# Side-chain swaps in a minibinder against a Methylobacterium response regulator

The target is a response regulator from Methylobacterium.

Target sequence: MEPSSPITTYRCICESVSHPEPCALVVDDDGLIRMDAMDILQDAGFRTFEASDGDKAMTLLAREHAVIVLLFTDVQMPGTRNGFAVARETASRWPHIAIVVASGHVRPEPGEMPEVARFIGKPFTSDMVHDHLRDILPDGRKPAPLRNREQAGSAP

Starting minibinder sequence: PDREEQREIVEAVMERRFRRIKNRVNLPRDENGRPVFTPDTYEFFRRLFRRIIRMMSERDGFDLALLDEEEFEELMEELLEVLAR

The two are predicted to dock like this:
Amino acid sequence: MEPSSPITTYRCICESVSHPEPCALVVDDDGLIRMDAMDILQDAGFRTFEASDGDKAMTLLAREHAVIVLLFTDVQMPGTRNGFAVARETASRWPHIAIVVASGHVRPEPGEMPEVARFIGKPFTSDMVHDHLRDILPDGRKPAPLRNREQAGSAP
Amino acid sequence: PDREEQREIVEAVMERRFRRIKNRVNLPRDENGRPVFTPDTYEFFRRLFRRIIRMMSERDGFDLALLDEEEFEELMEELLEVLAR
């Protein structure tokens, strides 16, 4: 049986913070790793788009760039664009989008990745991803869980 | 398929998927060159395993979404040991 505390209290809190949730794009050709990254980002408060290769990612970015604040991309993907290419084009065309590049073994050579992009290793943990996002996103683009992750009295 | 057949199918899918992913991530290695699954890498594979189980239960009607925690951990550890070889 649920406690007598009304759900209405939580609804009122949500209504007073009535900003649209920020959107992130996850790009990875491995479906399981892609969905894991999406779960981590959704737990951080993002809505997510996904793409299985760099060419599809660029098509989606051209359409949705106004609402996307974060690109989270793998490096090694089939097709004409790898993750470095997607990152470079995104930084050039839509500088408001924060960029995280994730890789297990590949390291960028100088100039291969935009200097504003952040590199994160695979495997990644939820905390590792969330900490990087707190560092690279301006406060106005952070979803609520990233602003209040260490708040007392709440489990993560 | 009965529960045992579904389990065998899940194990085969999991092994194949984890082998692909093992080559896509940076795993530390011991003195003999074998992968070591640290708590962080164990948790990474654990999240993926749970997702595969959930997807198969939701899409294909497999009962393995109801695996108790002990059964899940045993299967997870067995698969990671196979992958460490």

All structures and binding effects described here come from computation rather than experiment.

## Histidine in place of Arg47

Binder Arg47, in helix 2, forms a salt bridge with target Asp36 and a hydrogen bond to the backbone of target Phe124. With histidine there, the mutant ranks far worse than the starting design, which remains the baseline. No reliable binding geometry emerges. Histidine is shorter and mostly uncharged, so it probably cannot replace either interaction.

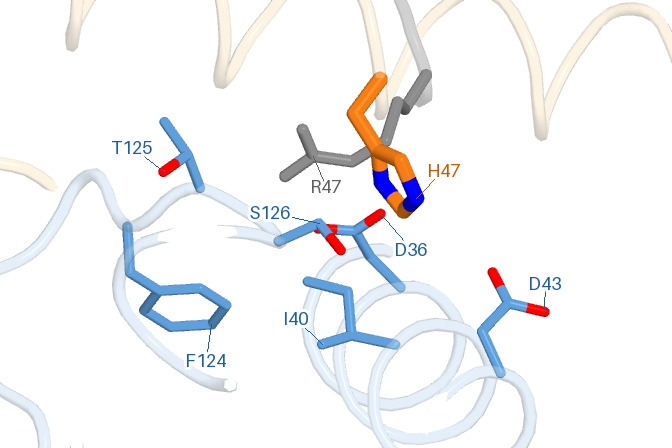
Histidine (orange) in place of binder Arg47 (gray), with target residues including Asp36 and Phe124 in blue. In every panel, a dashed line is a polar contact in that particular model; the text counts only contacts that most of the models share.

## Methionine in place of Arg17, glutamate in place of Asp40

Binder Arg17, in helix 1, lies against target Leu32, while Asp40, in helix 2, meets target Thr125. The modelled interface deteriorates, and both swaps are dropped. The new residues keep the same partners, and binder Arg24 adds a contact with target Ile33, so the contacts do not explain the decline.

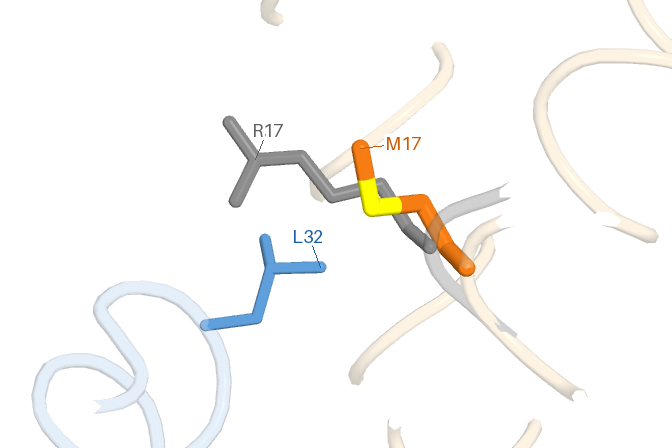
Methionine in place of binder Arg17, beside target Leu32.

## Lysine in place of Arg24

From helix 1, binder Arg24 forms salt bridges with target Asp28, Asp29 and Asp74, close to the like charge of target Lys122. The lysine mutant ranks about the same, and the baseline stands. Lysine keeps those neighbours and also touches target Asp30 and Ile33. Either positive side chain appears to suit this acidic cluster.

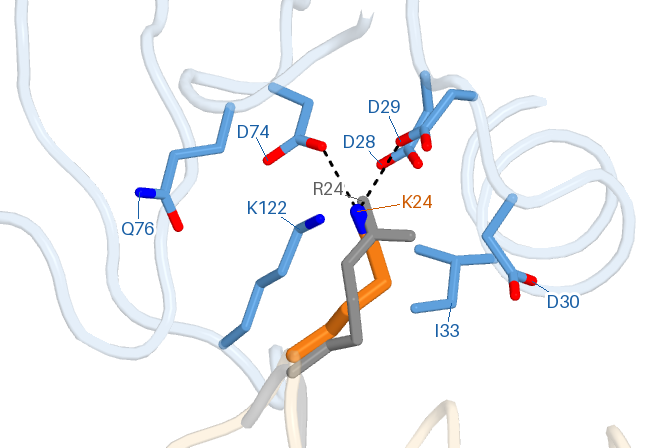
Lysine in place of binder Arg24, with target Asp28, Asp29, Asp74 and Lys122.

## Glutamate in place of both Arg20 and Arg51

Binder Arg20, in helix 1, pairs with target Asp30. In helix 2, Arg51 pairs with target Asp39 and lies along target Leu32 and Met35. Reversing both charges is predicted to destabilize the complex, so the arginines stay. The mutant cannot be placed on the target with confidence. Repulsion from the aspartates is a likely cause, though neither swap is tested alone.

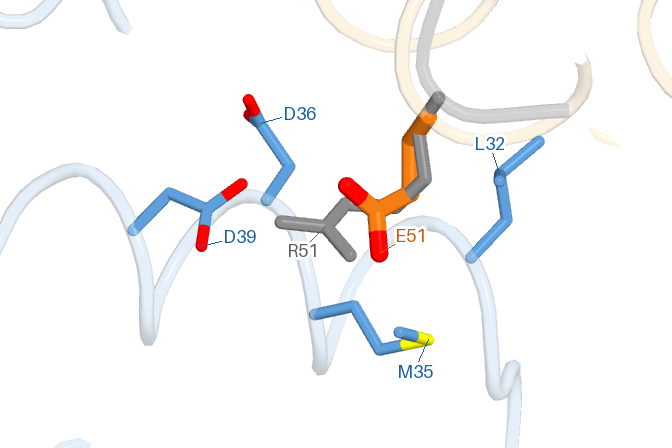
Glutamate in place of binder Arg51, with target Leu32, Met35, Asp36 and Asp39.

## Alanine in place of Thr41

Binder Thr41, in helix 2, rests against target Pro123. The modelled interaction gets stronger with alanine, which enters the baseline. Ala41 only grazes the proline, but binder Phe44 gains a contact with target Ile33. A smaller side chain may let the helix settle more snugly.

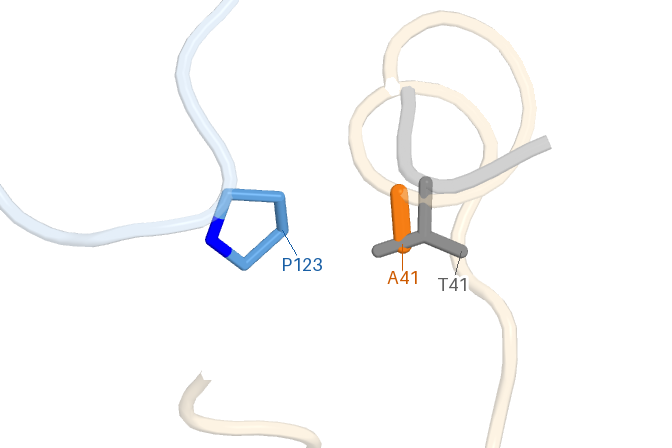
Alanine in place of binder Thr41, beside target Pro123.

## Valine in place of Arg20

In the current baseline, Arg20 of binder helix 1 has no persistent partner on the target. The valine mutant ranks better and is carried forward. Val20 makes only glancing contact with target Asp30, too little to explain the gain, but the earlier salt bridge here appears dispensable.

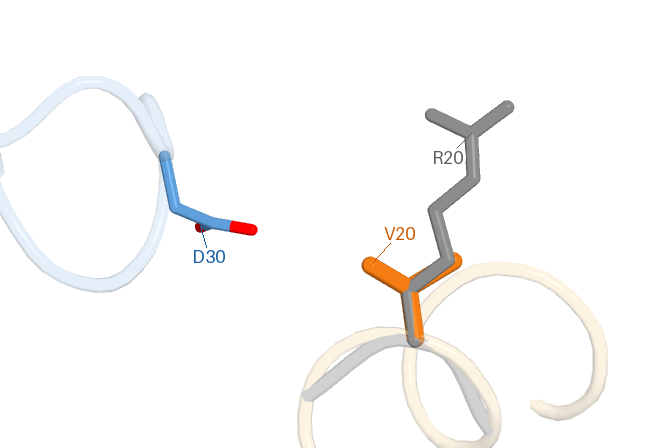
Valine in place of binder Arg20, near target Asp30.

## Tryptophan in place of Phe44

Binder Phe44, in helix 2, sits in a hydrophobic patch formed by target Ile33, Pro123 and Phe124. With tryptophan, the modelled interaction gets weaker, and phenylalanine is retained. The larger ring reaches target Lys122 and hydrogen-bonds to target Asp36 but loses Phe124. The added polar contact apparently does not make up for the altered fit.

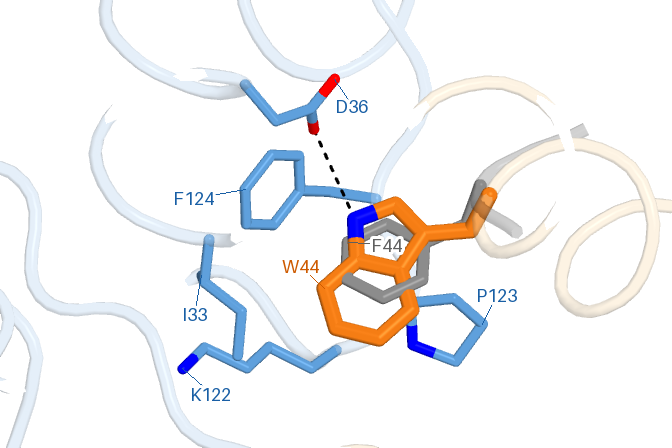
Tryptophan in place of binder Phe44, with target Ile33, Asp36, Pro123 and Phe124.

## Isoleucine in place of Arg24, asparagine in place of Asp40

Binder Arg24 bridges to the target's acidic cluster near Lys122, and binder Asp40 touches target Thr125. Together the swaps improve the modelled interface, and both join the baseline. Ile24 gives up the salt bridges and lies against target Asp30 and Ile33, while Asn40 still meets Thr125. The gain could reflect nonpolar packing, less repulsion from Lys122 or the removal of charge at position 40; this mutant cannot separate them.

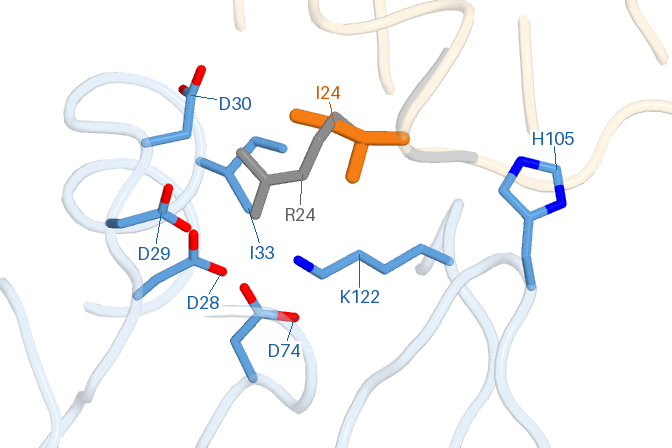
Isoleucine in place of binder Arg24, with target Asp28, Asp29, Asp30, Ile33, Asp74 and Lys122.

## Isoleucine in place of Gln6

Binder Gln6, early in helix 1, makes no lasting contact with the target. Isoleucine is predicted to destabilize the complex greatly and is discarded. It finds no target partner either, and binder Ile21 loses its contacts with target Asp30 and Ile33. An indirect effect on the helix is possible, but the contacts do not account for so large a drop.

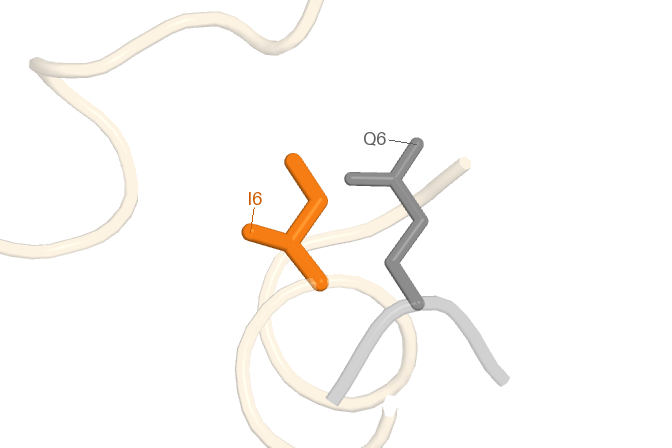
Isoleucine in place of binder Gln6, with no target residue near enough to show.

## Aspartate in place of Asn26, tryptophan in place of Ile52

Asn26, in the binder's loop, touches target Gly104 and shares a backbone hydrogen bond with target Lys122. Ile52, in helix 2, contacts target Leu32. The double mutant ranks better and becomes the baseline.

Asp26 keeps the loop contacts and adds a salt bridge to target Arg107. Trp52 stays on Leu32, now joined by binder Phe18, and binder Ala41 closes on target Pro123. Either the charge pair or fuller packing around Leu32 could be responsible. Binder Ile21 again loses target Asp30 and Ile33, so that loss alone is unlikely to explain the Ile6 result.

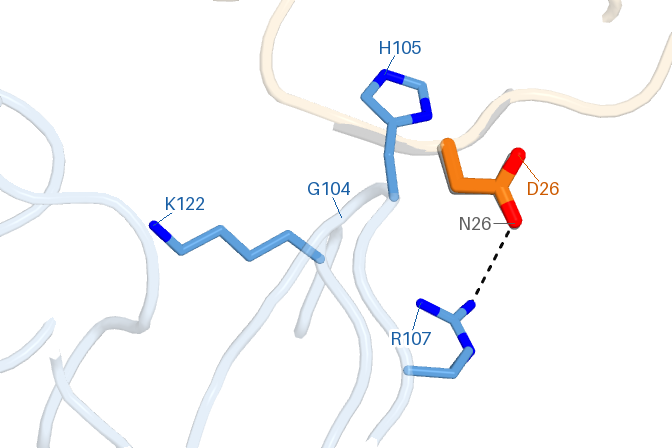
Aspartate in place of binder Asn26, with target Gly104, His105, Arg107 and Lys122.

## Lysine in place of Ile24, asparagine in place of Asp26

Binder Ile24 touches target Asp30 and Ile33, and binder Asp26 pairs with target Arg107. After both swaps the modelled interaction is essentially unchanged, so the baseline is kept. Lys24 restores the salt bridges to the acidic cluster, while Asn26 loses the one to Arg107. The effects may cancel, or both may be small.

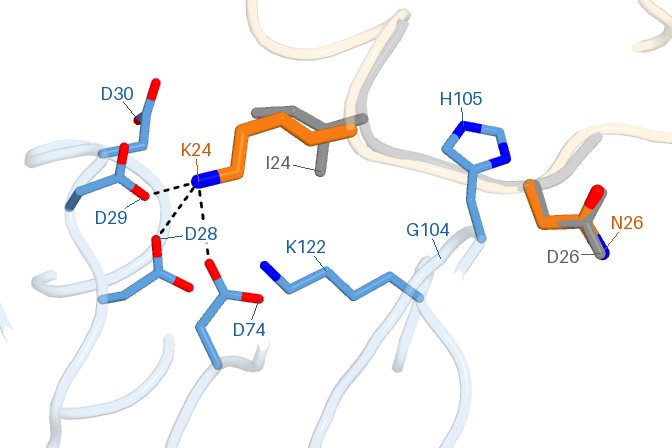
Lysine in place of binder Ile24 and asparagine in place of binder Asp26, with target Asp28, Asp29, Asp74, Gly104 and Lys122.

## Tyrosine in place of Phe44

This swap adds a hydroxyl to the binder ring that contacts target Ile33, Pro123 and Phe124. The modelled interface deteriorates, and Phe44 stays. Tyr44 loses Ile33, while in helix 1 Ile21 leaves target Leu32 and Ile24 leaves target Asp30. As with tryptophan, a larger and more polar ring seems to fit this patch less well.

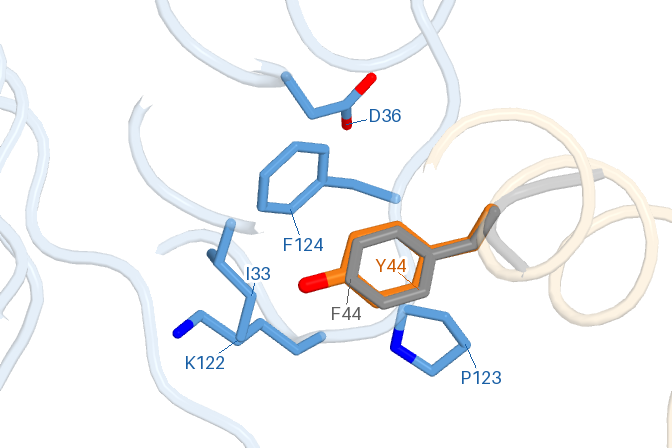
Tyrosine in place of binder Phe44, with target Ile33, Asp36, Pro123 and Phe124.

## Isoleucine in place of Trp52, phenylalanine in place of Met76

Binder Trp52 lies against target Leu32, whereas Met76, in helix 3, has no regular target contact. The mutant ranks worse, and neither swap is kept. Ile52 still reaches Leu32 and Phe76 gains no partner, but binder Phe18, Ala41 and Leu48 lose target Leu32, Pro123 and Ile33, respectively. Tryptophan's bulk may support the surrounding packing, although an effect of Phe76 cannot be excluded.

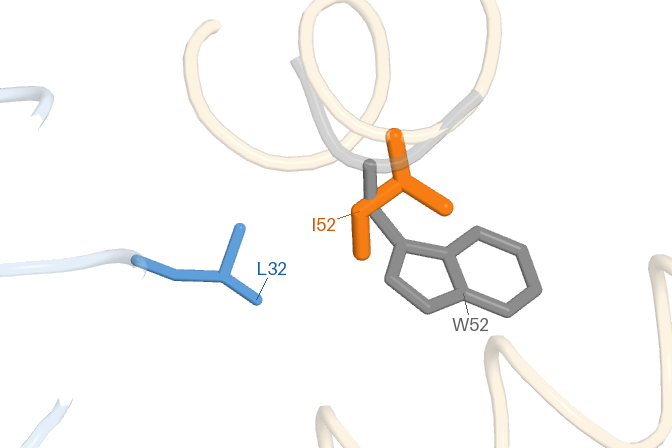
Isoleucine in place of binder Trp52, beside target Leu32.

## Asparagine in place of Asp26, tyrosine in place of Phe44

Binder Asp26 pairs with target Arg107, and binder Phe44 occupies the patch at target Ile33, Pro123 and Phe124. The modelled interaction gets weaker, leaving the baseline as it is. The new residues lose Arg107 and Ile33, and binder Ile24 and Val25 part from target Asp30 and Pro123, respectively. Tyrosine is the likelier cause, since it also ranks worse on its own.

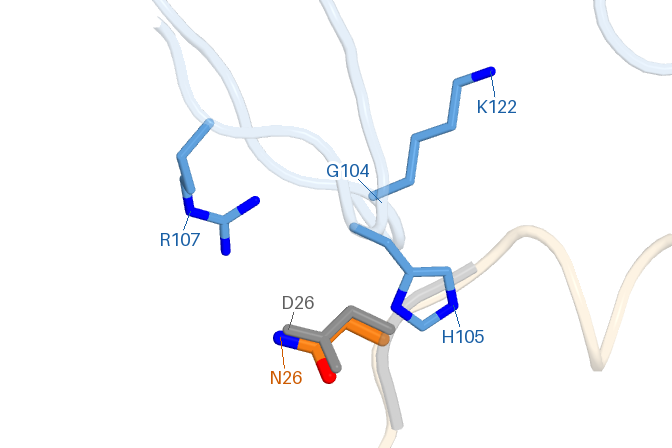
Asparagine in place of binder Asp26 in the double mutant, with target Gly104, Arg107 and Lys122.

## Asparagine in place of Asp26

Here the only swap neutralizes the binder loop residue that pairs with target Arg107. The predicted stability of the complex hardly changes, and Asp26 remains in the baseline. Asn26 loses the salt bridge but keeps target Gly104 and the backbone bond to target Lys122. The bridge therefore seems to add little, which points to Trp52 as the source of the earlier joint gain. It also suggests that lysine and isoleucine are about equivalent at binder position 24.

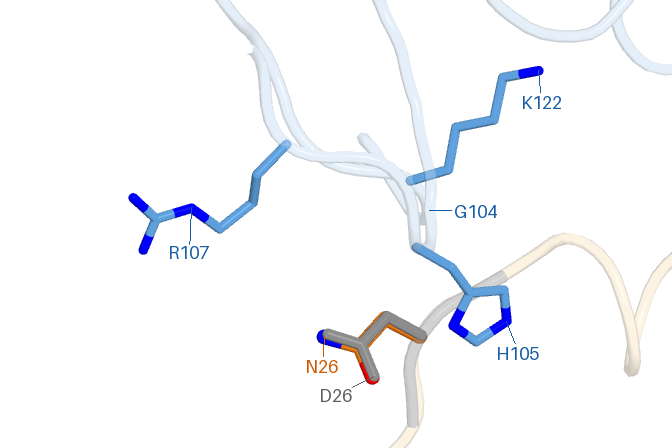
Asparagine in place of binder Asp26, with target Gly104, His105, Arg107 and Lys122.

## The final design and what the target favors

The best design carries Val20, Ile24, Asp26, Asn40, Ala41 and Trp52. It ranks far better than the start, and its interface is predicted with confidence.

Final sequence: PDREEQREIVEAVMERRFRVIKNIVDLPRDENGRPVFTPNAYEFFRRLFRRWIRMMSERDGFDLALLDEEEFEELMEELLEVLAR

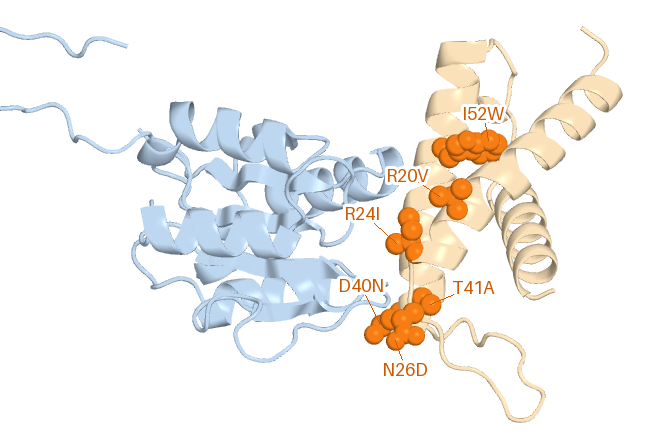
The final complex, with the target in pale blue, the binder in pale orange and the side chains that differ from the start as orange spheres.

The predictions favor a binder that covers target Leu32, Ile33, Pro123 and Phe124 with closely fitting nonpolar side chains. Helix 2 supplies much of this through a small alanine at 41, phenylalanine at 44, leucine at 48 and a bulky tryptophan at 52. Alongside them, long positive side chains at 47 and 51 meet target Asp36 and Asp39, with the clearer evidence for Arg47. The binder's loop adds backbone hydrogen bonds to target His105 and Lys122.

Other salt bridges appear optional. Binder position 20 favors valine over arginine, 24 accepts isoleucine or a positive residue, and 26 accepts aspartate or asparagine. Neutral asparagine at 40 may help, but is never tested alone. The predictions disfavor histidine at 47, tyrosine or tryptophan at 44, and glutamates at 20 and 51 together. They also disfavor isoleucine at 6, even though that position lies outside the interface.